A proline in a loop of the target, a YcnI family protein from Balneatrix alpica, sat among several side chains of a 65-residue minibinder. Every structure and binding effect described here was inferred by computation, and none was observed.

Target sequence: MGTQHKDAPMFATYLSRSLLFTSLALTAQQSLAHATLEQTKAEAGSYYKAVIRVPHGCEGQATEQVIVTLPTSFQGAKPMPKAGWQLSSQRGPVPAYESHGKTVSEDVISLSWQGGSLPDDWYDEFVFRSKIAANAEGTLWLTVKQICANGEVSWDEIPAEGQDPHSLKRPALGLQIIPAAHHQH

Starting binder: PPPSFFDDDFYAYYAYQYMRERRRRLRRRGLLNDDDDAEDEAILSKYRNPDGETLYELYRRFLRQ

Predicted structure:
């Protein structure tokens, strides 16, 4: 006849703490693969160099075309020449503004880089320069489309009032406008 | 050369921004009224996609979601 007496330590409380720590670790995930602007703030009435950062293609495919649609406060946008890409622009109606003694009511509203090949695991930038309207305010939203051989990715989700843009899967590219209170332009 | 719009949702947002900016300017000047909407409709109706939809129609669709 053998009797073993075994006191088990309090393992139950041990398991509860482990589950809490595991749960917290999983909340740190962020998507760093969004198309974004290098500079997210611009002063009203100033020239702005837009640098669109493209970190991946479409489901592993190379990007062959990039299209951006410009908000109405972008004036006289000009794309930077890019080796291996053909540039084009789309004109459309804009709120009238004065430029060099002329009233302008039609302007570039979209830019396209096409005919290139940006591999999915490579990074590149697509650049244009534009004046920001002197009366611009708030956040301007640029939309960007990447076209690949079989499919596309669109960065075109606009946050609703009060919605955090970081909660969107494919947000549009936001440019926060700083008022030009001290400038005479 | 007339504009060409190949992606209705993509350009609908542009039309929304155009209308929002126009209304904001008129409101600050105390000039917002129904006649200004008709003018903006006429301007935006000059630009059509290949299916014949205008920027104004795309704007209206954007507002409806």
């Amino acid at each position: 006849m053998g009797t073993q007496h075994k006191d088990a330590p309090m393992f139950a409380t041990y398991l509860s703490r482990s589950l809490l720590f595991t749960s917290l670790a999983l909340t740190a995930q962020q998507s760093l693969a969004h198309a974004t602007l290098e500079q997210t703030k611009a002063e009203a009435g100033s020239y702005y160099k837009a640098v669109i950062r493209v970190p991946h293609g479409c489901e592993g495919q190379a990007t062959e075309q990039v299209i951006v649609t410009l908000p109405t406060s972008f004036q006289g946008a000009k794309p930077m020449p890019k080796a291996g890409w053909q540039l084009s622009s789309q004109r459309g109606p804009v709120p009238a503004y004065e430029s060099h003694g002329k009233t302008v009511s039609e302007d570039v509203i979209s830019l396209s880089w096409q005919g290139g090949s940006l591999p999915d695991d490579w990074y590149d930038e697509f650049v244009f320069r534009s004046k920001i309207a002197a009366n611009a305010e708030g956040t301007l939203w640029l939309t960007v489309k990447q076209i690949c051989a079989n499919g596309e990715v669109s960065w075109d989700e606009i946050p609703a009032e009060g919605q955090d843009p970081h909660s969107l899967k494919r947000p549009a590219l936001g440019l926060q406008i700083i008022p030009a209170a001290h400038h005479q332009h | 050369p007339p504009p060409s719009f190949f992606d209705d949702d993509f350009y609908a947002y542009y039309a929304y921004q155009y209308m929002r900016e126009r209304r904001r300017r008129l409101r600050r000047r105390g000039l917002l009224n129904d006649d200004d909407d008709a003018e903006d409709e006429a301007i935006l109706s000059k630009y059509r996609n290949p299916d014949g939809e205008t920027l104004y129609e795309l704007y209206r669709r954007f507002l409806r979601q």

That proline, P93, met the binder's Y14, Y18, I43, Y47 and L55. The binder's first helix also lay across the target's strands, with F10 against I67 and T143 to K145, while binder D7 formed a salt bridge with target K145. Each variant was made from the best design so far and compared with it.

The first variant combined F to L at position 10 with Y to K at position 18, and the resulting complex was predicted to be looser. F10 had covered the target's strands, and Y18 had rested on target T72 and P93 to P95. The variant could not be placed reliably, leaving its contacts unknown. Either lost ring might have mattered.

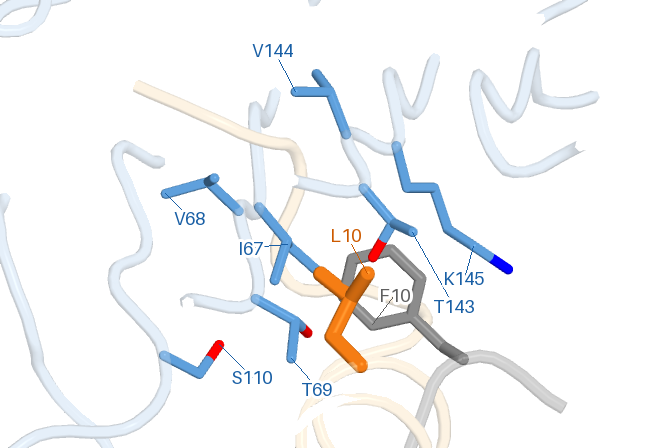
F to L at position 10, overlaid on the earlier pose near target I67, T143 and K145, with the old side chain gray, the new one orange and target residues blue. Only one of the repeated predictions is pictured each time, with dashes for its possible hydrogen bonds; the description keeps to bonds found in a majority of the models.

With R to V at position 20 and L to K at position 44, affinity was expected to fall. R20 had no consistent contact with the target, and L44 only grazed target P93. No dependable pose emerged, and such marginal contacts did not explain the loss.

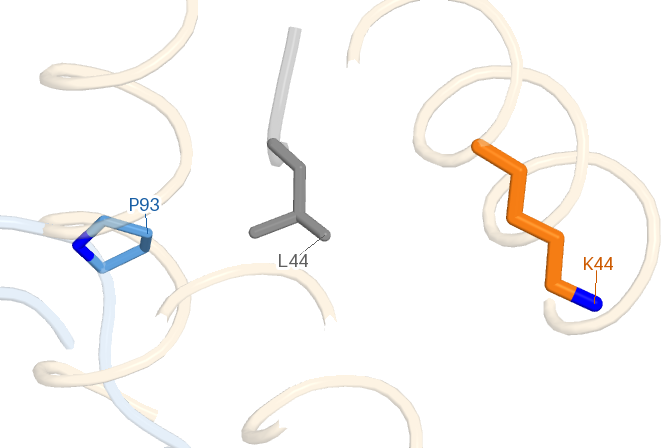
L to K at position 44, overlaid on the earlier pose beside target P93.

With E to I at position 21, predicted binding improved. Both side chains lay against target P95, but isoleucine plausibly suited that nonpolar ring better than a charged carboxylate. Elsewhere, binder F5 gained target S110, while F10 lost T143 and V144 and Y14 lost T69. The swap was carried forward.

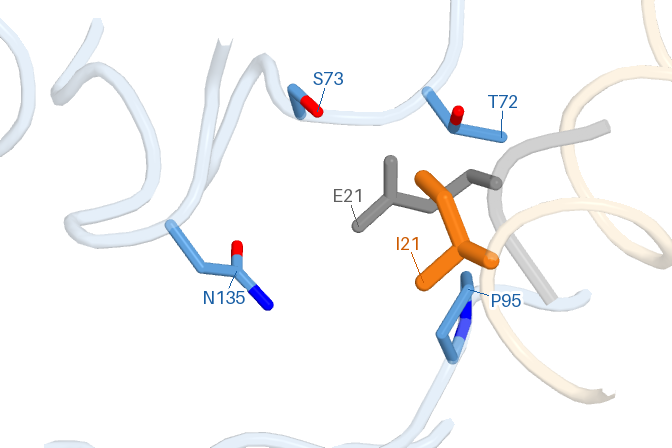
E to I at position 21, with target T72, P95 and N135.

Under the variant with S to D at position 4 and Y to I at position 18, the modelled interaction was strongly disfavoured. S4 had only brushed target Q90, whereas Y18 had spanned target P93, V94 and P95. The new arrangement was uncertain. Losing the broad ring seemed the likelier cause, though the swaps were not separated.

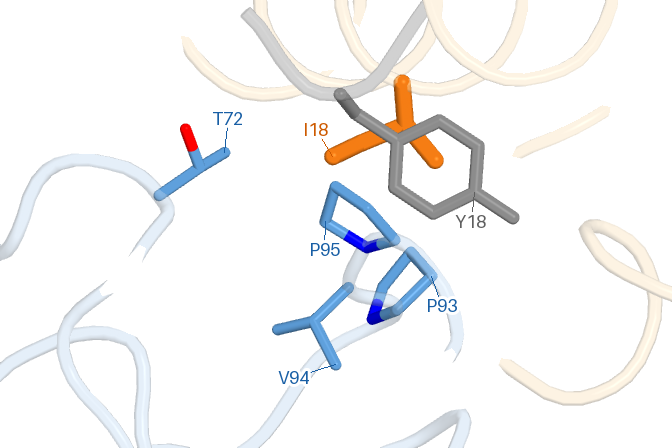
Y to I at position 18, with target T72 and P93 to P95.

A variant carrying S to H at position 4 and Y to I at position 14 was predicted to bind far worse than the best design so far. Y14 had touched target T72 and I109 and hydrogen-bonded to the backbone of P93. Isoleucine has no side-chain group for such a bond, but without a trustworthy pose the histidine could not be ruled out.

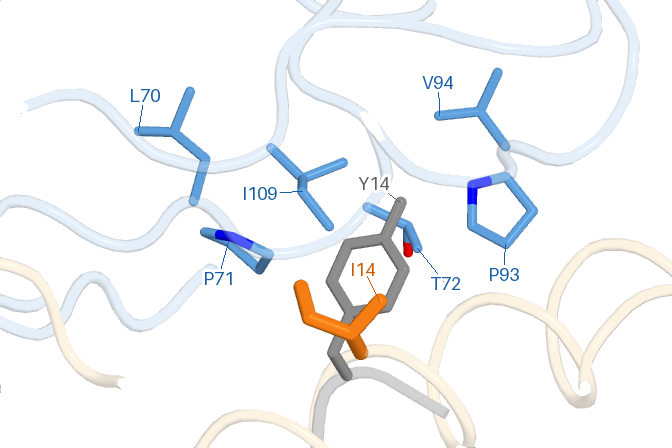
Y to I at position 14, overlaid on the earlier pose near target T72, P93 and I109.

With F to R at position 5 and L to M at position 44, the computed complex was looser. F5 had lain across target I67, S89, Q90 and S110 to S112, and L44 against P93. The variant's position was unresolved. Arginine may have been a poor replacement on that uncharged patch, although methionine could have contributed.

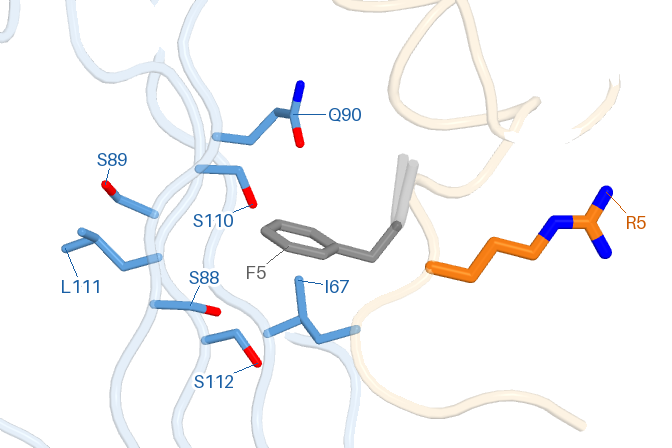
F to R at position 5, with target I67, Q90 and S110 to S112.

When the binder carried R to V at position 24, its predicted affinity fell. R24 had formed a salt bridge with target E137, which valine cannot make. No reliable pose was found, so the lost bridge was only a plausible cause, alongside valine's weaker tendency to form helices.

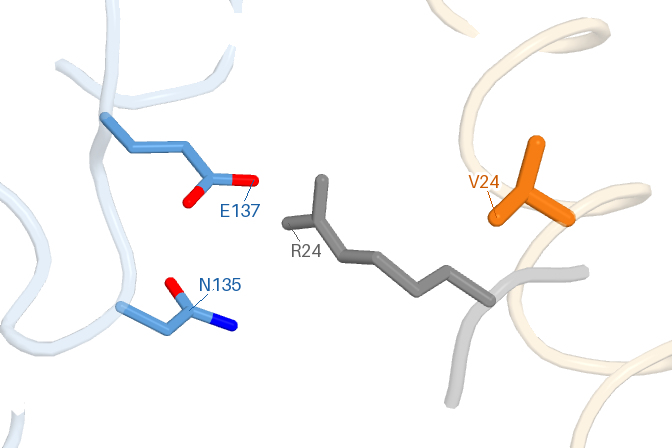
R to V at position 24, with target N135 and E137.

With F to R at position 5 and Y to T at position 14, modelled binding worsened greatly. The swaps removed both the ring on the target's strands and the tyrosine bonded to its P93 backbone, and the binder could not be positioned with certainty. Threonine has a hydroxyl but was probably too short to stand in for tyrosine.

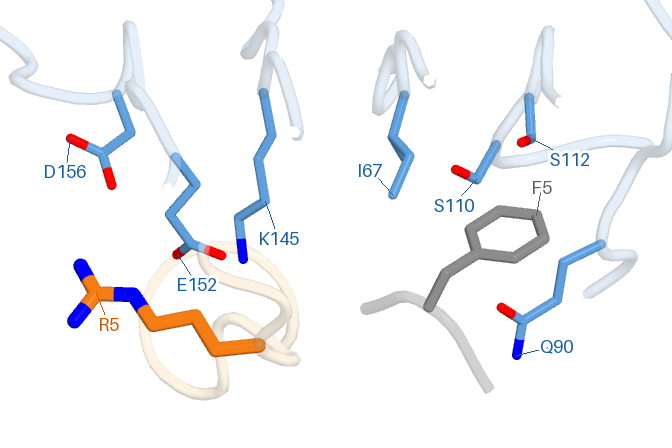
F to R at position 5, overlaid on the earlier pose near target I67, Q90, S110 and S112.

Under Y to A at position 18 and Y to I at position 47, interaction was predicted to be heavily disfavoured. Y18 had covered target P93 to P95, while Y47 had met G92 and P93 and hydrogen-bonded to E106. No credible pose resulted. Aromatic rings stack well against proline, so removing both may have left that loop poorly held.

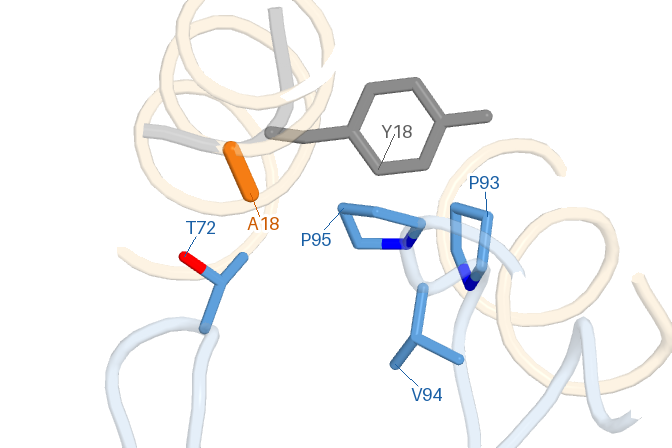
Y to A at position 18, overlaid on the earlier pose near target P93 to P95.

With S to P at position 4 and Q to I at position 17, the binder was expected to bind better than the best design so far. Position 4 exchanged a faint contact with target Q90 for faint ones with Q65 and Q114, and position 17 lost its light touch on T72. Binder Y11 gained target I109, while F5 lost S89, Q90 and S110. These contacts did not account for the gain. Both swaps were kept.

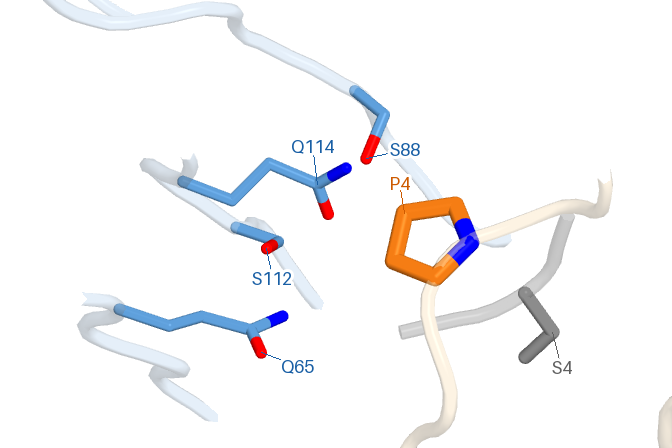
S to P at position 4, with the old binder overlaid on the new pose near target Q65 and Q114.

Reversing P to S at position 4 gave a complex predicted to be looser. Serine only skimmed target I67 instead of Q65 and Q114, and binder F5 gained target S112. With I17 unchanged, this showed that proline itself helped in the model, perhaps by stiffening the binder's opening loop.

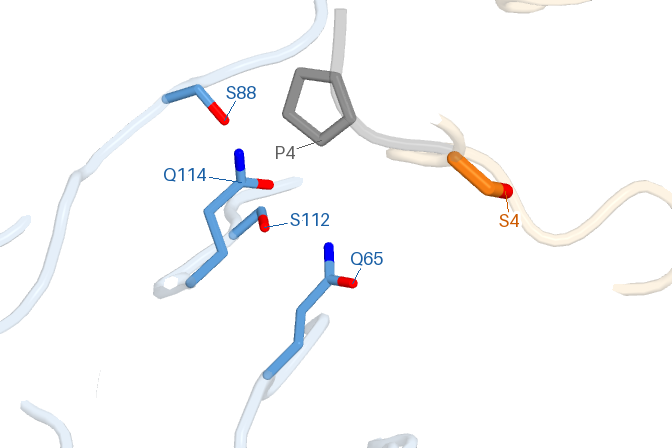
P to S at position 4, with target Q65, S112 and Q114.

Given P to D at position 4, the binder's computed affinity dropped. Aspartate made no lasting target contact, although binder F5 gained target Q90 and Y13 gained I158. Like the serine result, this fitted a role for proline in shaping the loop.

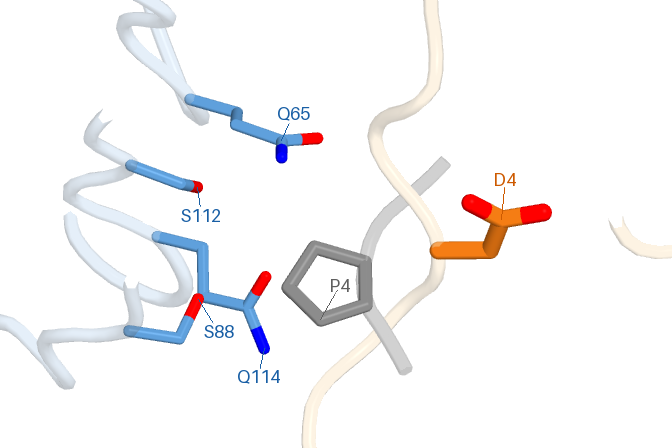
P to D at position 4, with target Q65, S112 and Q114.

With F to H at position 10 and Y to L at position 11, predicted binding improved greatly. Histidine retained phenylalanine's contacts with target T69 and T143, reached D156, and hydrogen-bonded to T143 and D156. Leucine kept target I109 but gave up Q90. Binder F6 also gained target S88 and L111, and I43 gained P93. A polar ring plausibly suited the nearby hydroxyl and carboxylate, but neither swap was tested alone. Both were carried forward.

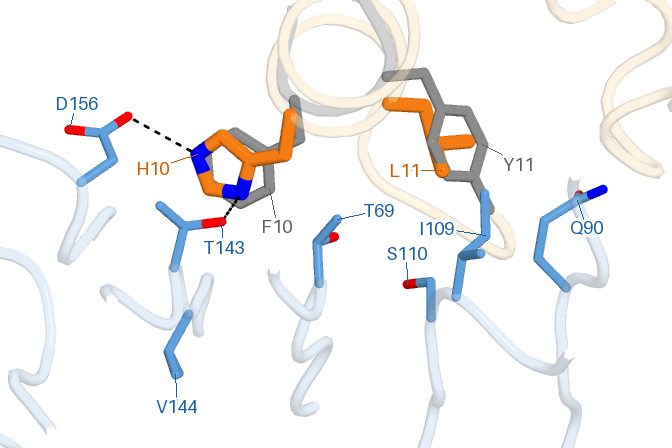
F to H at position 10 and Y to L at position 11, with target T69, I109, T143 and D156.

Under D to N at position 7, the modelled interaction was essentially unaffected. Asparagine stayed against target K145 without the salt bridge, suggesting that the charge pairing added little. The best design so far kept D7.

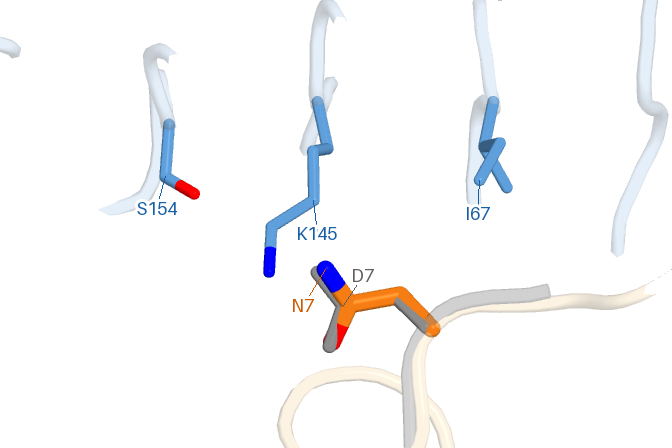
D to N at position 7, with target I67, K145 and S154.

Relative to the best design so far, H to F at position 10 with Y to I at position 18 was predicted to bind much worse. Phenylalanine could not supply histidine's hydrogen bonds to target T143 and D156, and isoleucine removed the ring over P93 to P95. The pose was indeterminate, and the pairing left histidine's own contribution unsettled.

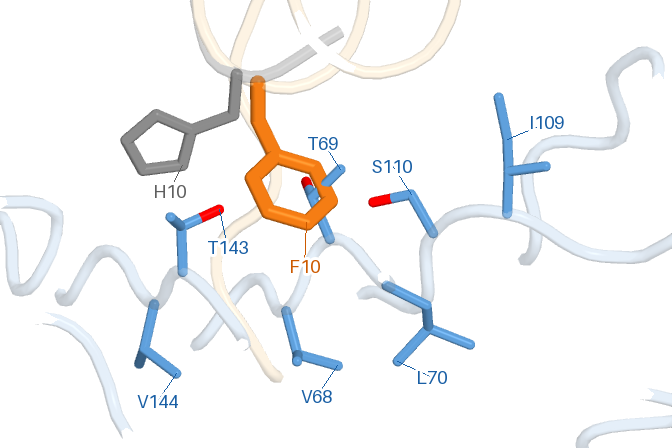
H to F at position 10, overlaid on the earlier pose near target T69, T143 and V144.

With Y to R at position 47, the predicted complex was looser. Arginine kept target R91, G92 and E106 and replaced the hydrogen bond to E106 with a salt bridge, but it lost P93. Binder H10 gained target V144, while Y14 lost L70. The ring against proline was apparently worth more than the new charge pair.

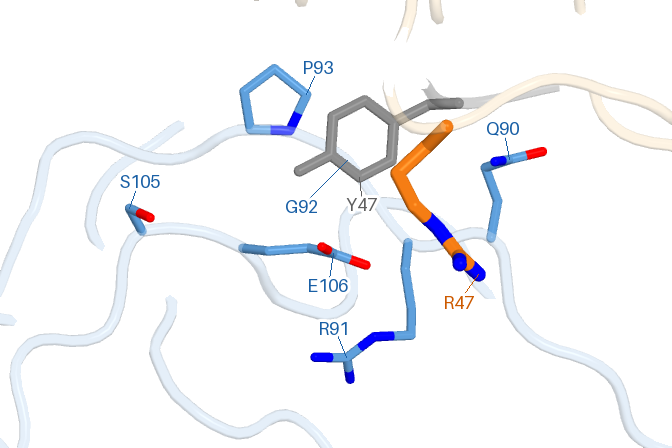
Y to R at position 47, with target R91, G92, P93 and E106.

The best design overall carried P4, H10, L11, I17 and I21. It was predicted to bind far better than the start, with a confidently modelled interface.

Final binder: PPPPFFDDDHLAYYAYIYMRIRRRRLRRRGLLNDDDDAEDEAILSKYRNPDGETLYELYRRFLRQ

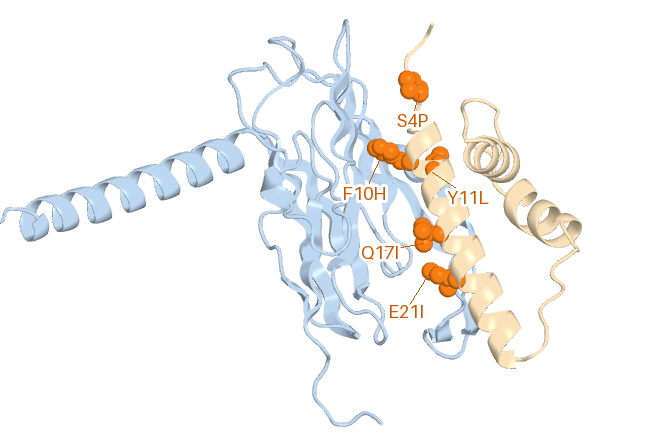
The whole final complex, with the target pale blue, the binder pale orange and side chains that differ from the start as orange spheres.

The predictions favoured covering the target's P93 to P95 loop with aromatic and nonpolar side chains. That meant tyrosines at binder positions 14, 18 and 47, with Y14 bonded to the P93 backbone and Y47 to target E106. Binder I43 and L55 supported them at P93, and I21 and R25 met P95. Every replacement of those tyrosines fared worse, though only position 47 was changed alone.

On the target's strands, the predictions favoured binder H10, bonding to T143 and D156, together with nonpolar L11 against I109. Binder F6, never varied, covered the patch around target I67 and L111 in the final model. Position 4 preferred proline despite scant contact, and position 7 accepted aspartate or asparagine.

The results argued against trading a ring on target P93 for a salt bridge, returning to glutamate beside P95, or putting valine at binder position 24, even though R24's bridge was absent from the final interface. Arginine at binder position 5 also looked unpromising, but it was only tried alongside other swaps.